Scientist: The target is the bacterial Killer protein: MIKSLKHKGLEEFFNSGSTRGIQAAHANKLRMQLAALDTATVIEDMNIPGYRLHPLKGDRKGLWSITVNGNWRVTFEFTDGNVYIVNYEDYH

The starting design is an 84-residue minibinder: MKVVVRFYSEEAANKFINVVFNLYPKIRKTAVFAAFYSKDEKTFVFRLRPGKRIEDLLEFVKKQASGFSESEIKSIAVKADDEQ

Structure prediction before any mutation:
């Protein structure tokens, strides 16, 4: 279950459906990704075709990453079936 | 176990996904699926949540599909996790 979001526009989208703080073209993909994160019980539930689920390293160790589209990523912590600090970022 | 929904058009698929998303906030804690995702632009997959029954997931999906015509939905099928 999603317990916290870092990105304010993504948080608004998750709570209200408003696309003001996200790219509108990503809305359908982000809805699916947020629902998957909210319902996941183990990290392997996020191993979905096209998501390219992988752990981050170095200074970002402890985070996971999935691909939205192009260079855009959703990153998050996953602990005991809960998801924290969900972020939405452009990764070049 | 999973339920696979196939549509005749991308427009029909998008309409269905919006129905599910509008319902989801009310059912978050009791959802019969662990994940759902797009296999392609016309195909969605619902994975069964551990400890739930596939019959309940199929009933859920069929209920959300009930507002759609036979010209919009191509098929709704129960599949094993490794099946296409």
């Amino acid at each position: 279950m999603i317990k916290s979001l870092k990105h304010k526009g993504l948080e608004e989208f998750f709570n209200s459906g408003s696309t003001r703080g996200i790219q509108a073209a990503h809305a359908n993909k982000l809805r699916m990704q947020l629902a998957a994160l909210d319902t996941a019980t183990v990290i392997e539930d996020m191993n979905i075709p096209g998501y390219r689920l992988h752990p981050l390293k170095g200074d970002r160790k402890g985070l996971w990453s999935i691909t939205v589209n192009g260079n855009w990523r959703v990153t998050f912590e996953f602990t005991d079936g809960n998801v924290y600090i969900v972020n939405y970022e452009d990764y070049h | 176990m999973k339920v696979v929904v196939r549509f005749y058009s991308e427009e029909a698929a998008n309409k269905f996904i919006n129905v599910v998303f509008n319902l989801y906030p009310k059912i978050r804690k009791t959802a019969v699926f662990a994940a759902f995702y797009s296999k392609d632009e016309k195909t969605f997959v619902f994975r069964l949540r551990p400890g739930k029954r596939i019959e309940d997931l199929l009933e859920f999906v069929k209920k959300q599909a009930s507002g759609f015509s036979e010209s919009e939905i191509k098929s709704i099928a129960v599949k094993a996790d490794d099946e296409q």

How does it sit?

Colleague: All structures and outcomes here are predicted, and none is measured. The binder's first helix and its sheet cover a largely helical patch. Binder I17, F21, F36, S38 and F44 surround target M32, binder Y37 rests against target I48 and P49, and binder R28 forms a salt bridge with target D38.

Scientist: The first round changes the binder's N to Y at position 14, S to M at 38, R to V at 47 and P to S at 50. What happens?

Colleague: Originally, N14 grazes target N28, S38 contacts target M32, R47 hydrogen-bonds to target D45's backbone, and P50 grazes target T41. The variant ranks lower. It has no reliable placement, so the cause is unclear.

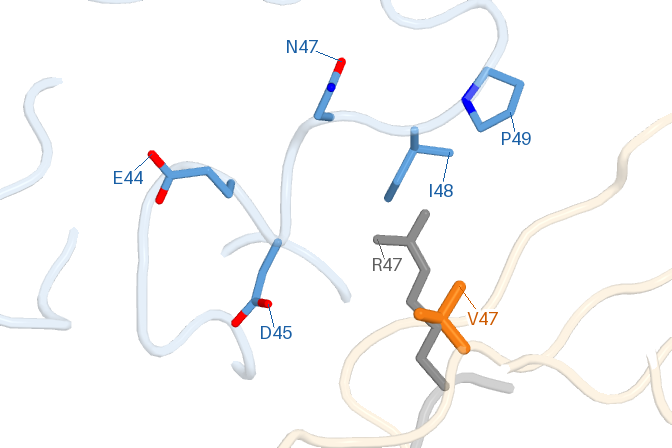
R to V at position 47 near target D45, I48 and P49, with the old side chain gray, the new orange and target residues blue. Only one of the repeated predictions is pictured each time, with dashes for its possible hydrogen bonds; the text counts only contacts that most of the models share.

Scientist: What about F to S at position 21?

Colleague: F21, in the first helix, lies against target R31 and M32. Serine ranks far higher, and this becomes the parent sequence, the base for further mutations. S21 contacts target N28 and R31, binder I17 reaches target N28, and binder Y24 leaves target D38 and T39 for R31 and A35. Removing the ring probably lets the helix settle better.

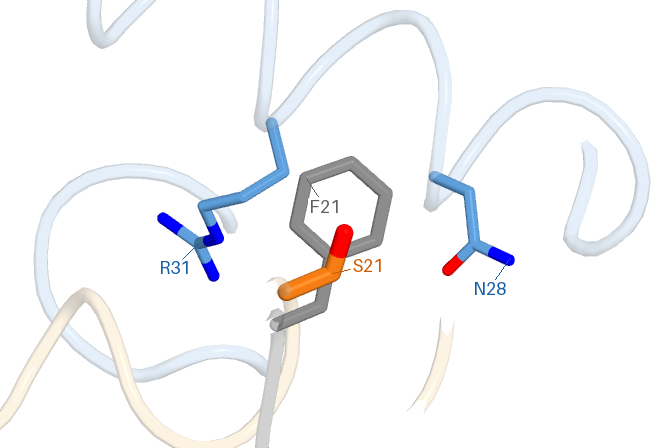
F to S at position 21 beside target N28 and R31, with the old binder overlaid on the new pose.

Scientist: And N to S at position 18?

Colleague: N18 now only brushes target N28. The ranking is about level, so the parent stays. Serine hydrogen-bonds to that asparagine, with no evident benefit.

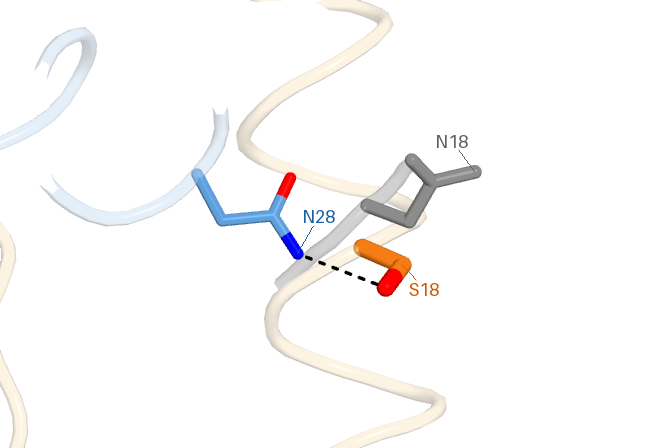
N to S at position 18 beside target N28.

Scientist: How does F to Y at position 36 fare?

Colleague: F36, on the second strand, meets target R31, M32 and A35. Tyrosine ranks far lower. It only skims target M32, I48 and P49, and binder S21 loses its contacts. The added hydroxyl may be hard to accommodate in this particular parent.

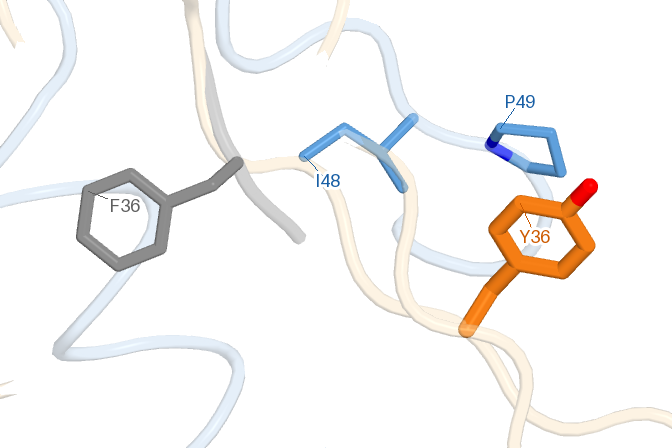
F to Y at position 36 near target I48 and P49, with the old binder overlaid on the new pose.

Scientist: Next, S to P at position 38 with K to L at 39?

Colleague: Both second-strand residues graze target P49, and S38 also grazes target M32. The pair ranks higher and is carried forward. P38 sits against that methionine, while L39 remains marginal. Proline's nonpolar ring plausibly suits methionine, though neither mutation is tested alone.

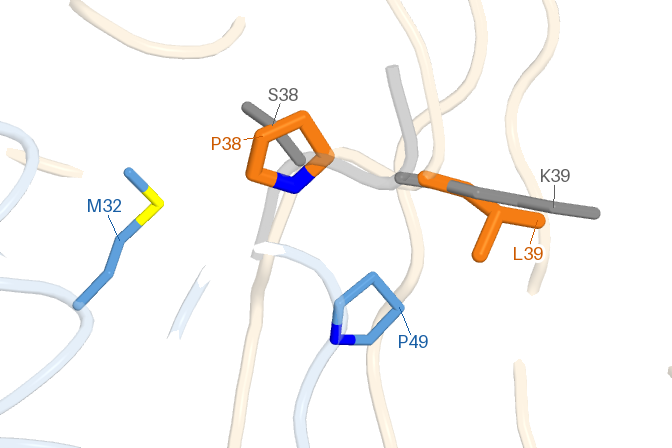
S to P at position 38 and K to L at 39, near target M32 and P49.

Scientist: What of N to S at position 18, V to A at 32, F to Y at 36 and E to K at 70?

Colleague: Here N18 hydrogen-bonds to target N28, F36 contacts target M32 and A35, and binder loop residues V32 and E70 have no steady partner. The rank hardly moves, and the parent stays. S18 and Y36 preserve those contacts, and binder I17 gains target M32. Tolerance of tyrosine apparently depends on the surrounding sequence.

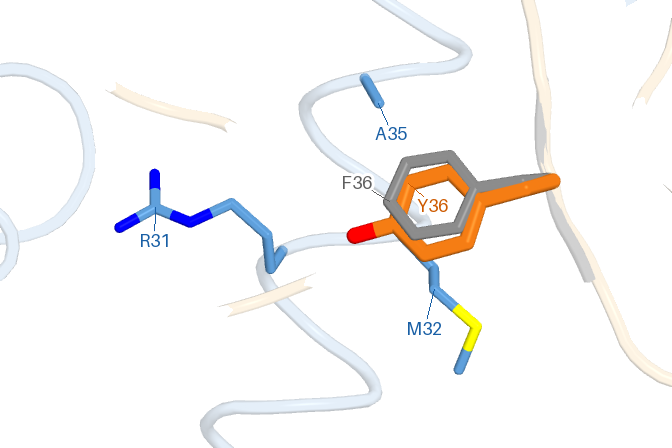
F to Y at position 36 beside target R31, M32 and A35.

Scientist: And S to F at position 21 with F to L at 44?

Colleague: S21 touches target N28 and R31, while F44, on the third strand, touches target M32. This ranks far lower. F21 meets target R31 and M32, and L44 has no steady contact. Binder N18 loses its hydrogen bond, and binder Y24 and P25 lose target R31. The restored ring probably unseats the helix, consistent with the earlier single mutation.

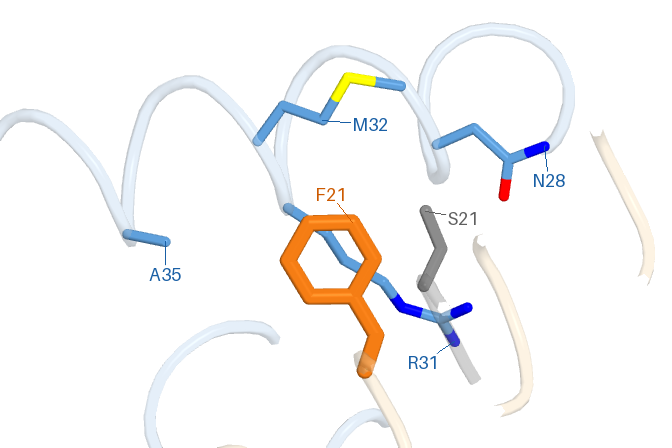
S to F at position 21 among target N28, R31, M32 and A35.

Scientist: Take Y to E at position 24, F to L at 36, F to V at 44 and R to N at 47.

Colleague: Y24 lies against target R31 and A35, both phenylalanines touch target M32, and R47 bonds to target D45's backbone. The combination ranks far lower, with no dependable pose. Losing three rings may remove too much packing surface.

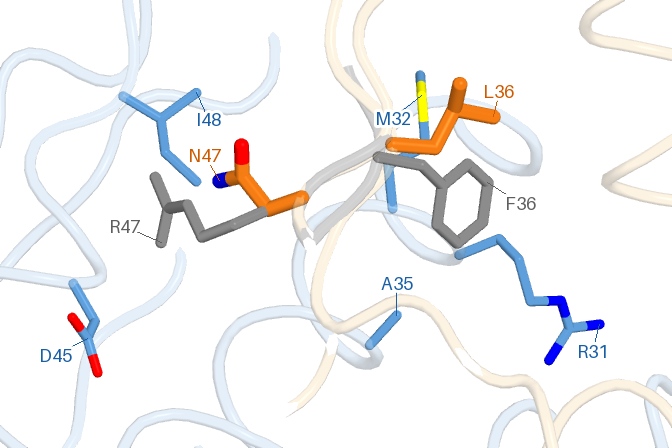
F to L at position 36 and R to N at 47, overlaid on the earlier pose near target M32, A35 and D45.

Scientist: What about P to E at position 25 with F to I at 36?

Colleague: P25 rests against target R31, and F36 against target M32 and A35. This round ranks far lower. The binder cannot be placed with confidence, so contacts offer no explanation.

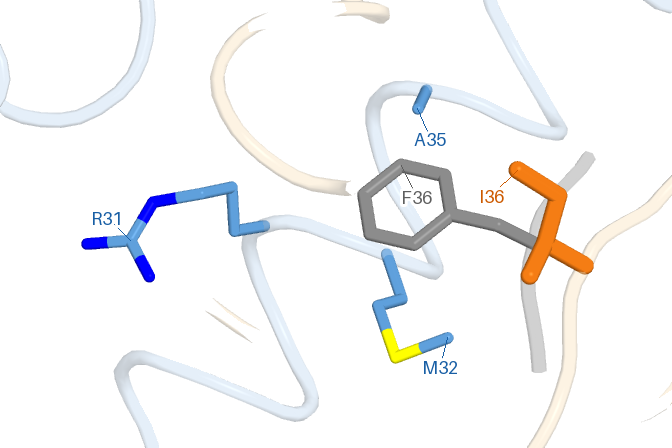
F to I at position 36 near target R31, M32 and A35.

Scientist: And P to D at position 25 with R to W at 28?

Colleague: P25 touches target R31, and R28, in the following loop, contacts target F14 and pairs with target D38. The result ranks far lower. D25 keeps its partner and W28 spreads over target F14, R31, L34 and A35, but the pose shifts and binder I17, N18 and S21 lose contacts. The new packing seemingly cannot replace those and the salt bridge.

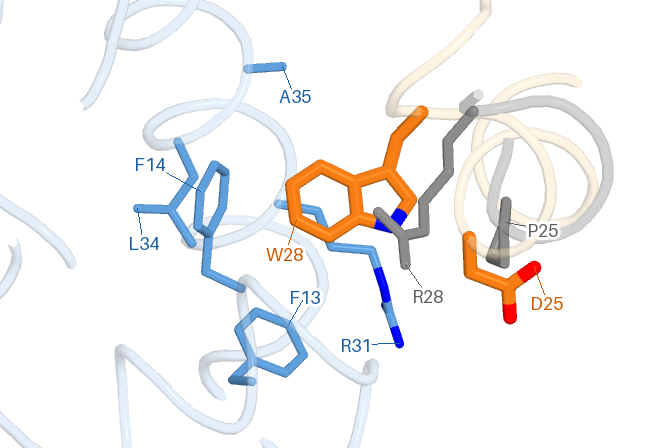
R to W at position 28 and P to D at 25 near target F14, R31, L34 and A35, with the old binder overlaid on the new pose.

Scientist: How about A to R at position 13, N to S at 18, F to Y at 36 and F to L at 44?

Colleague: A13 has no steady contact, N18 bonds to target N28, and both phenylalanines touch target M32, with F36 also reaching target A35. This ranks higher and becomes the parent sequence. S18 keeps the bond, Y36 and binder I17 contact target M32, and binder A34 trades packing for a backbone hydrogen bond with target T39. R13 and L44 are absent from the earlier level variant carrying S18 and Y36, yet neither steadily touches the target, so the source of the gain is uncertain.

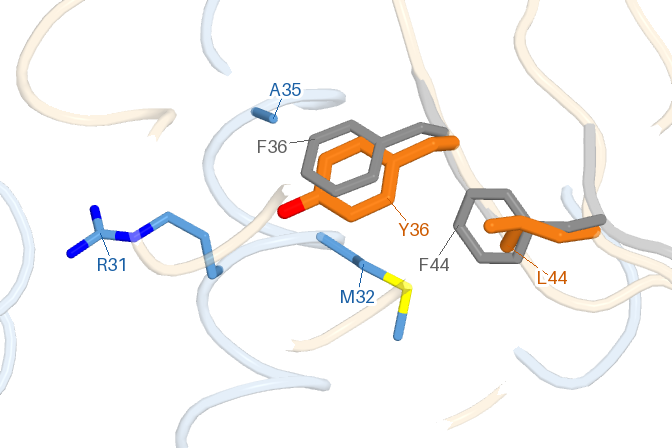
F to Y at position 36 and F to L at 44, near target R31, M32 and A35.

Scientist: Then Y to V at position 36?

Colleague: Y36 leans on target M32. Valine ranks far lower. It still reaches the methionine, but a short branched side chain probably covers it less well than a ring.

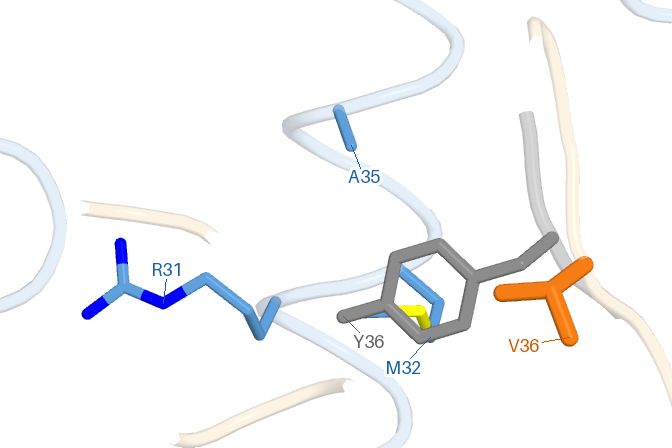
Y to V at position 36 beside target R31, M32 and A35.

Scientist: Consider I to L at position 17, S to A at 21, F to W at 33 and A to G at 35.

Colleague: I17 contacts target N28 and M32, and S21 target N28 and R31. F33 skims target T39, and binder A35 skims target A36 and I48. Together the mutations rank far lower. W33 reaches target A35 and G35's backbone bonds to target T39, replacing binder A34's bond. Binder positions 17, 18 and 21 all lose target N28, which may explain the drop.

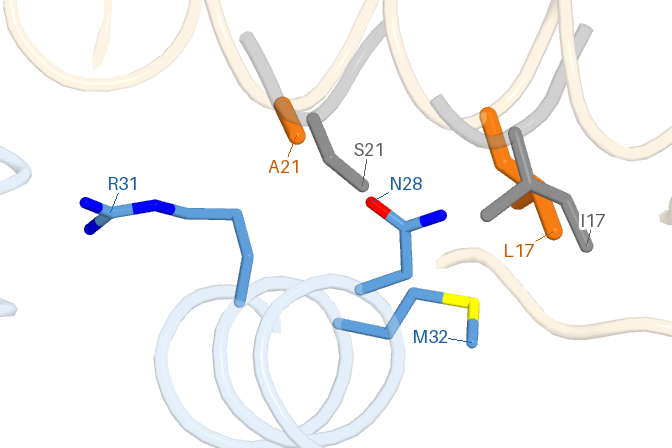
S to A at position 21 and I to L at 17, near target N28, R31 and M32.

Scientist: What does Y to L at position 37 do?

Colleague: Y37 spans target loop residues I48 and P49. Leucine ranks far lower. It retains only the isoleucine contact, suggesting that an aromatic face against the proline matters.

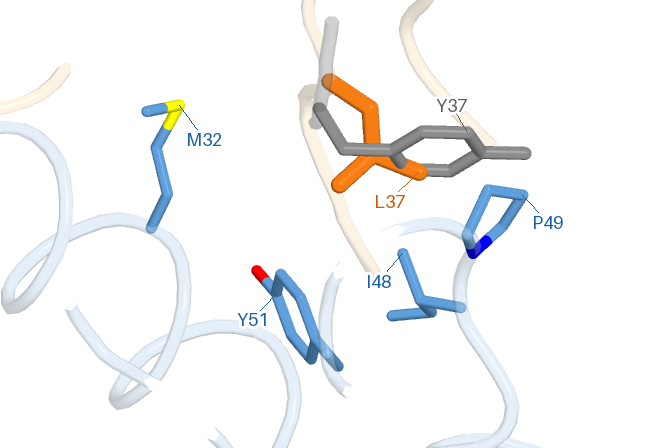
Y to L at position 37 near target M32, I48, P49 and Y51.

Scientist: And Y to M at position 24, A to L at 34, Y to W at 36 and P to F at 38?

Colleague: Y24 covers target R31 and A35, A34 bonds to target T39, and Y36 and P38 meet target M32. The set ranks far lower. M24 merely brushes target A35, L34 moves to target D45, W36 keeps target M32, and F38 adds target N28 and K29. Binder positions 18 and 34 lose their hydrogen bonds, perhaps through crowding.

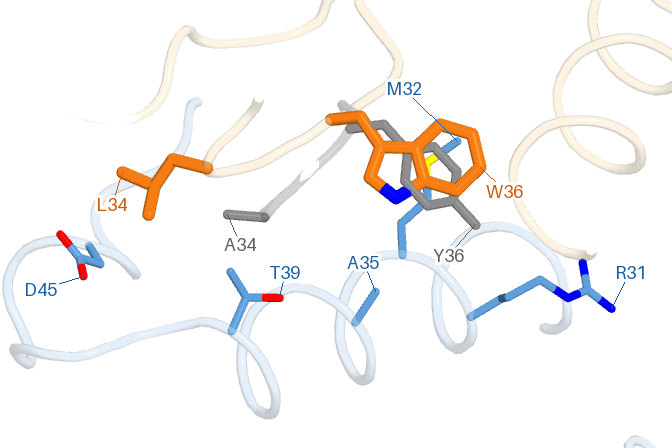
A to L at position 34 and Y to W at 36, near target M32, A35, T39 and D45.

Scientist: How does N to D at position 14 compare?

Colleague: N14 lightly touches target N28. Aspartate ranks about the same and is not kept. Its contact is equally faint, so the charge probably matters little.

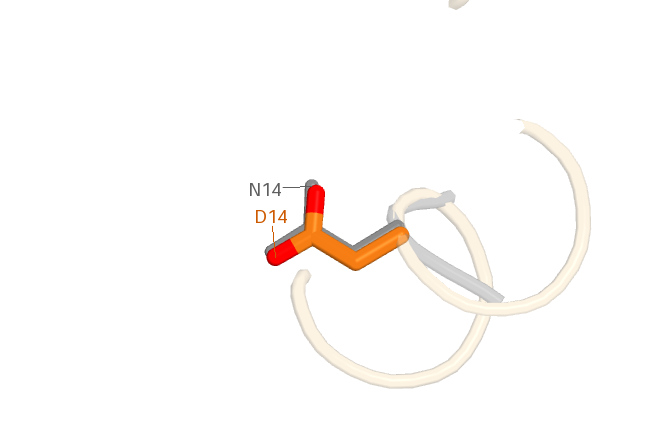
N to D at position 14, with no target residue near enough to draw.

Scientist: And N to V at position 14 with Y to L at 36?

Colleague: N14 grazes target N28, and Y36 contacts target M32. The pair ranks far lower. Both contacts persist and so do not explain it, though losing the ring would fit the valine result at position 36.

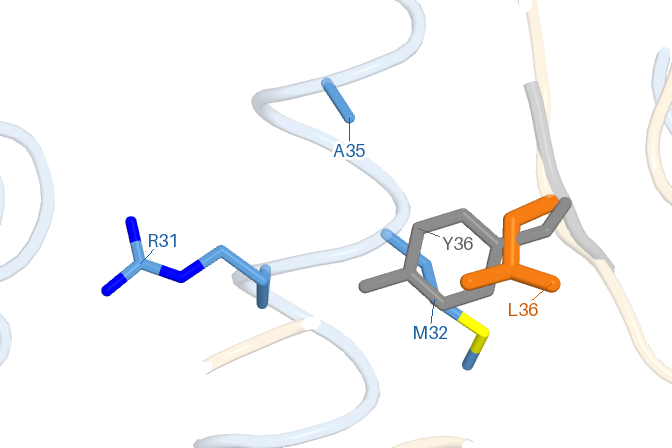
Y to L at position 36 beside target R31, M32 and A35.

Scientist: Which design is best overall?

Colleague: The one carrying R13, S18, S21, Y36, P38, L39 and L44, which ranks far higher than the start and has a confidently predicted interface: MKVVVRFYSEEARNKFISVVSNLYPKIRKTAVFAAYYPLDEKTLVFRLRPGKRIEDLLEFVKKQASGFSESEIKSIAVKADDEQ

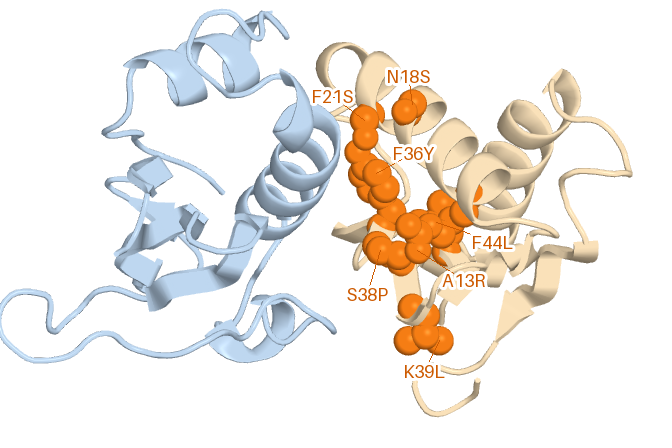
The final complex, with the target pale blue, the binder pale orange and side chains that differ from the start as orange spheres.

Scientist: So what does this target want from a binder?

Colleague: The predictions favor a first helix seated against target N28 and R31, with small serine at binder position 21, a hydrogen-bonding serine or asparagine at 18, and I17, Y24 and P25 alongside. Around target M32, they favor phenylalanine or tyrosine at binder position 36, tyrosine only in some backgrounds, and P38, introduced together with L39. Binder Y37 supplies a ring for target I48 and P49. At the edges, binder R28 pairs with target D38, while binder A34 and R47 hydrogen-bond to target T39 and D45, though no round isolates these.

The clearest things to avoid are phenylalanine at 21 and aliphatic replacements for the rings at 36 and 37. Bulky additions also rank lower when their new contacts come at the expense of the hydrogen bond to target N28.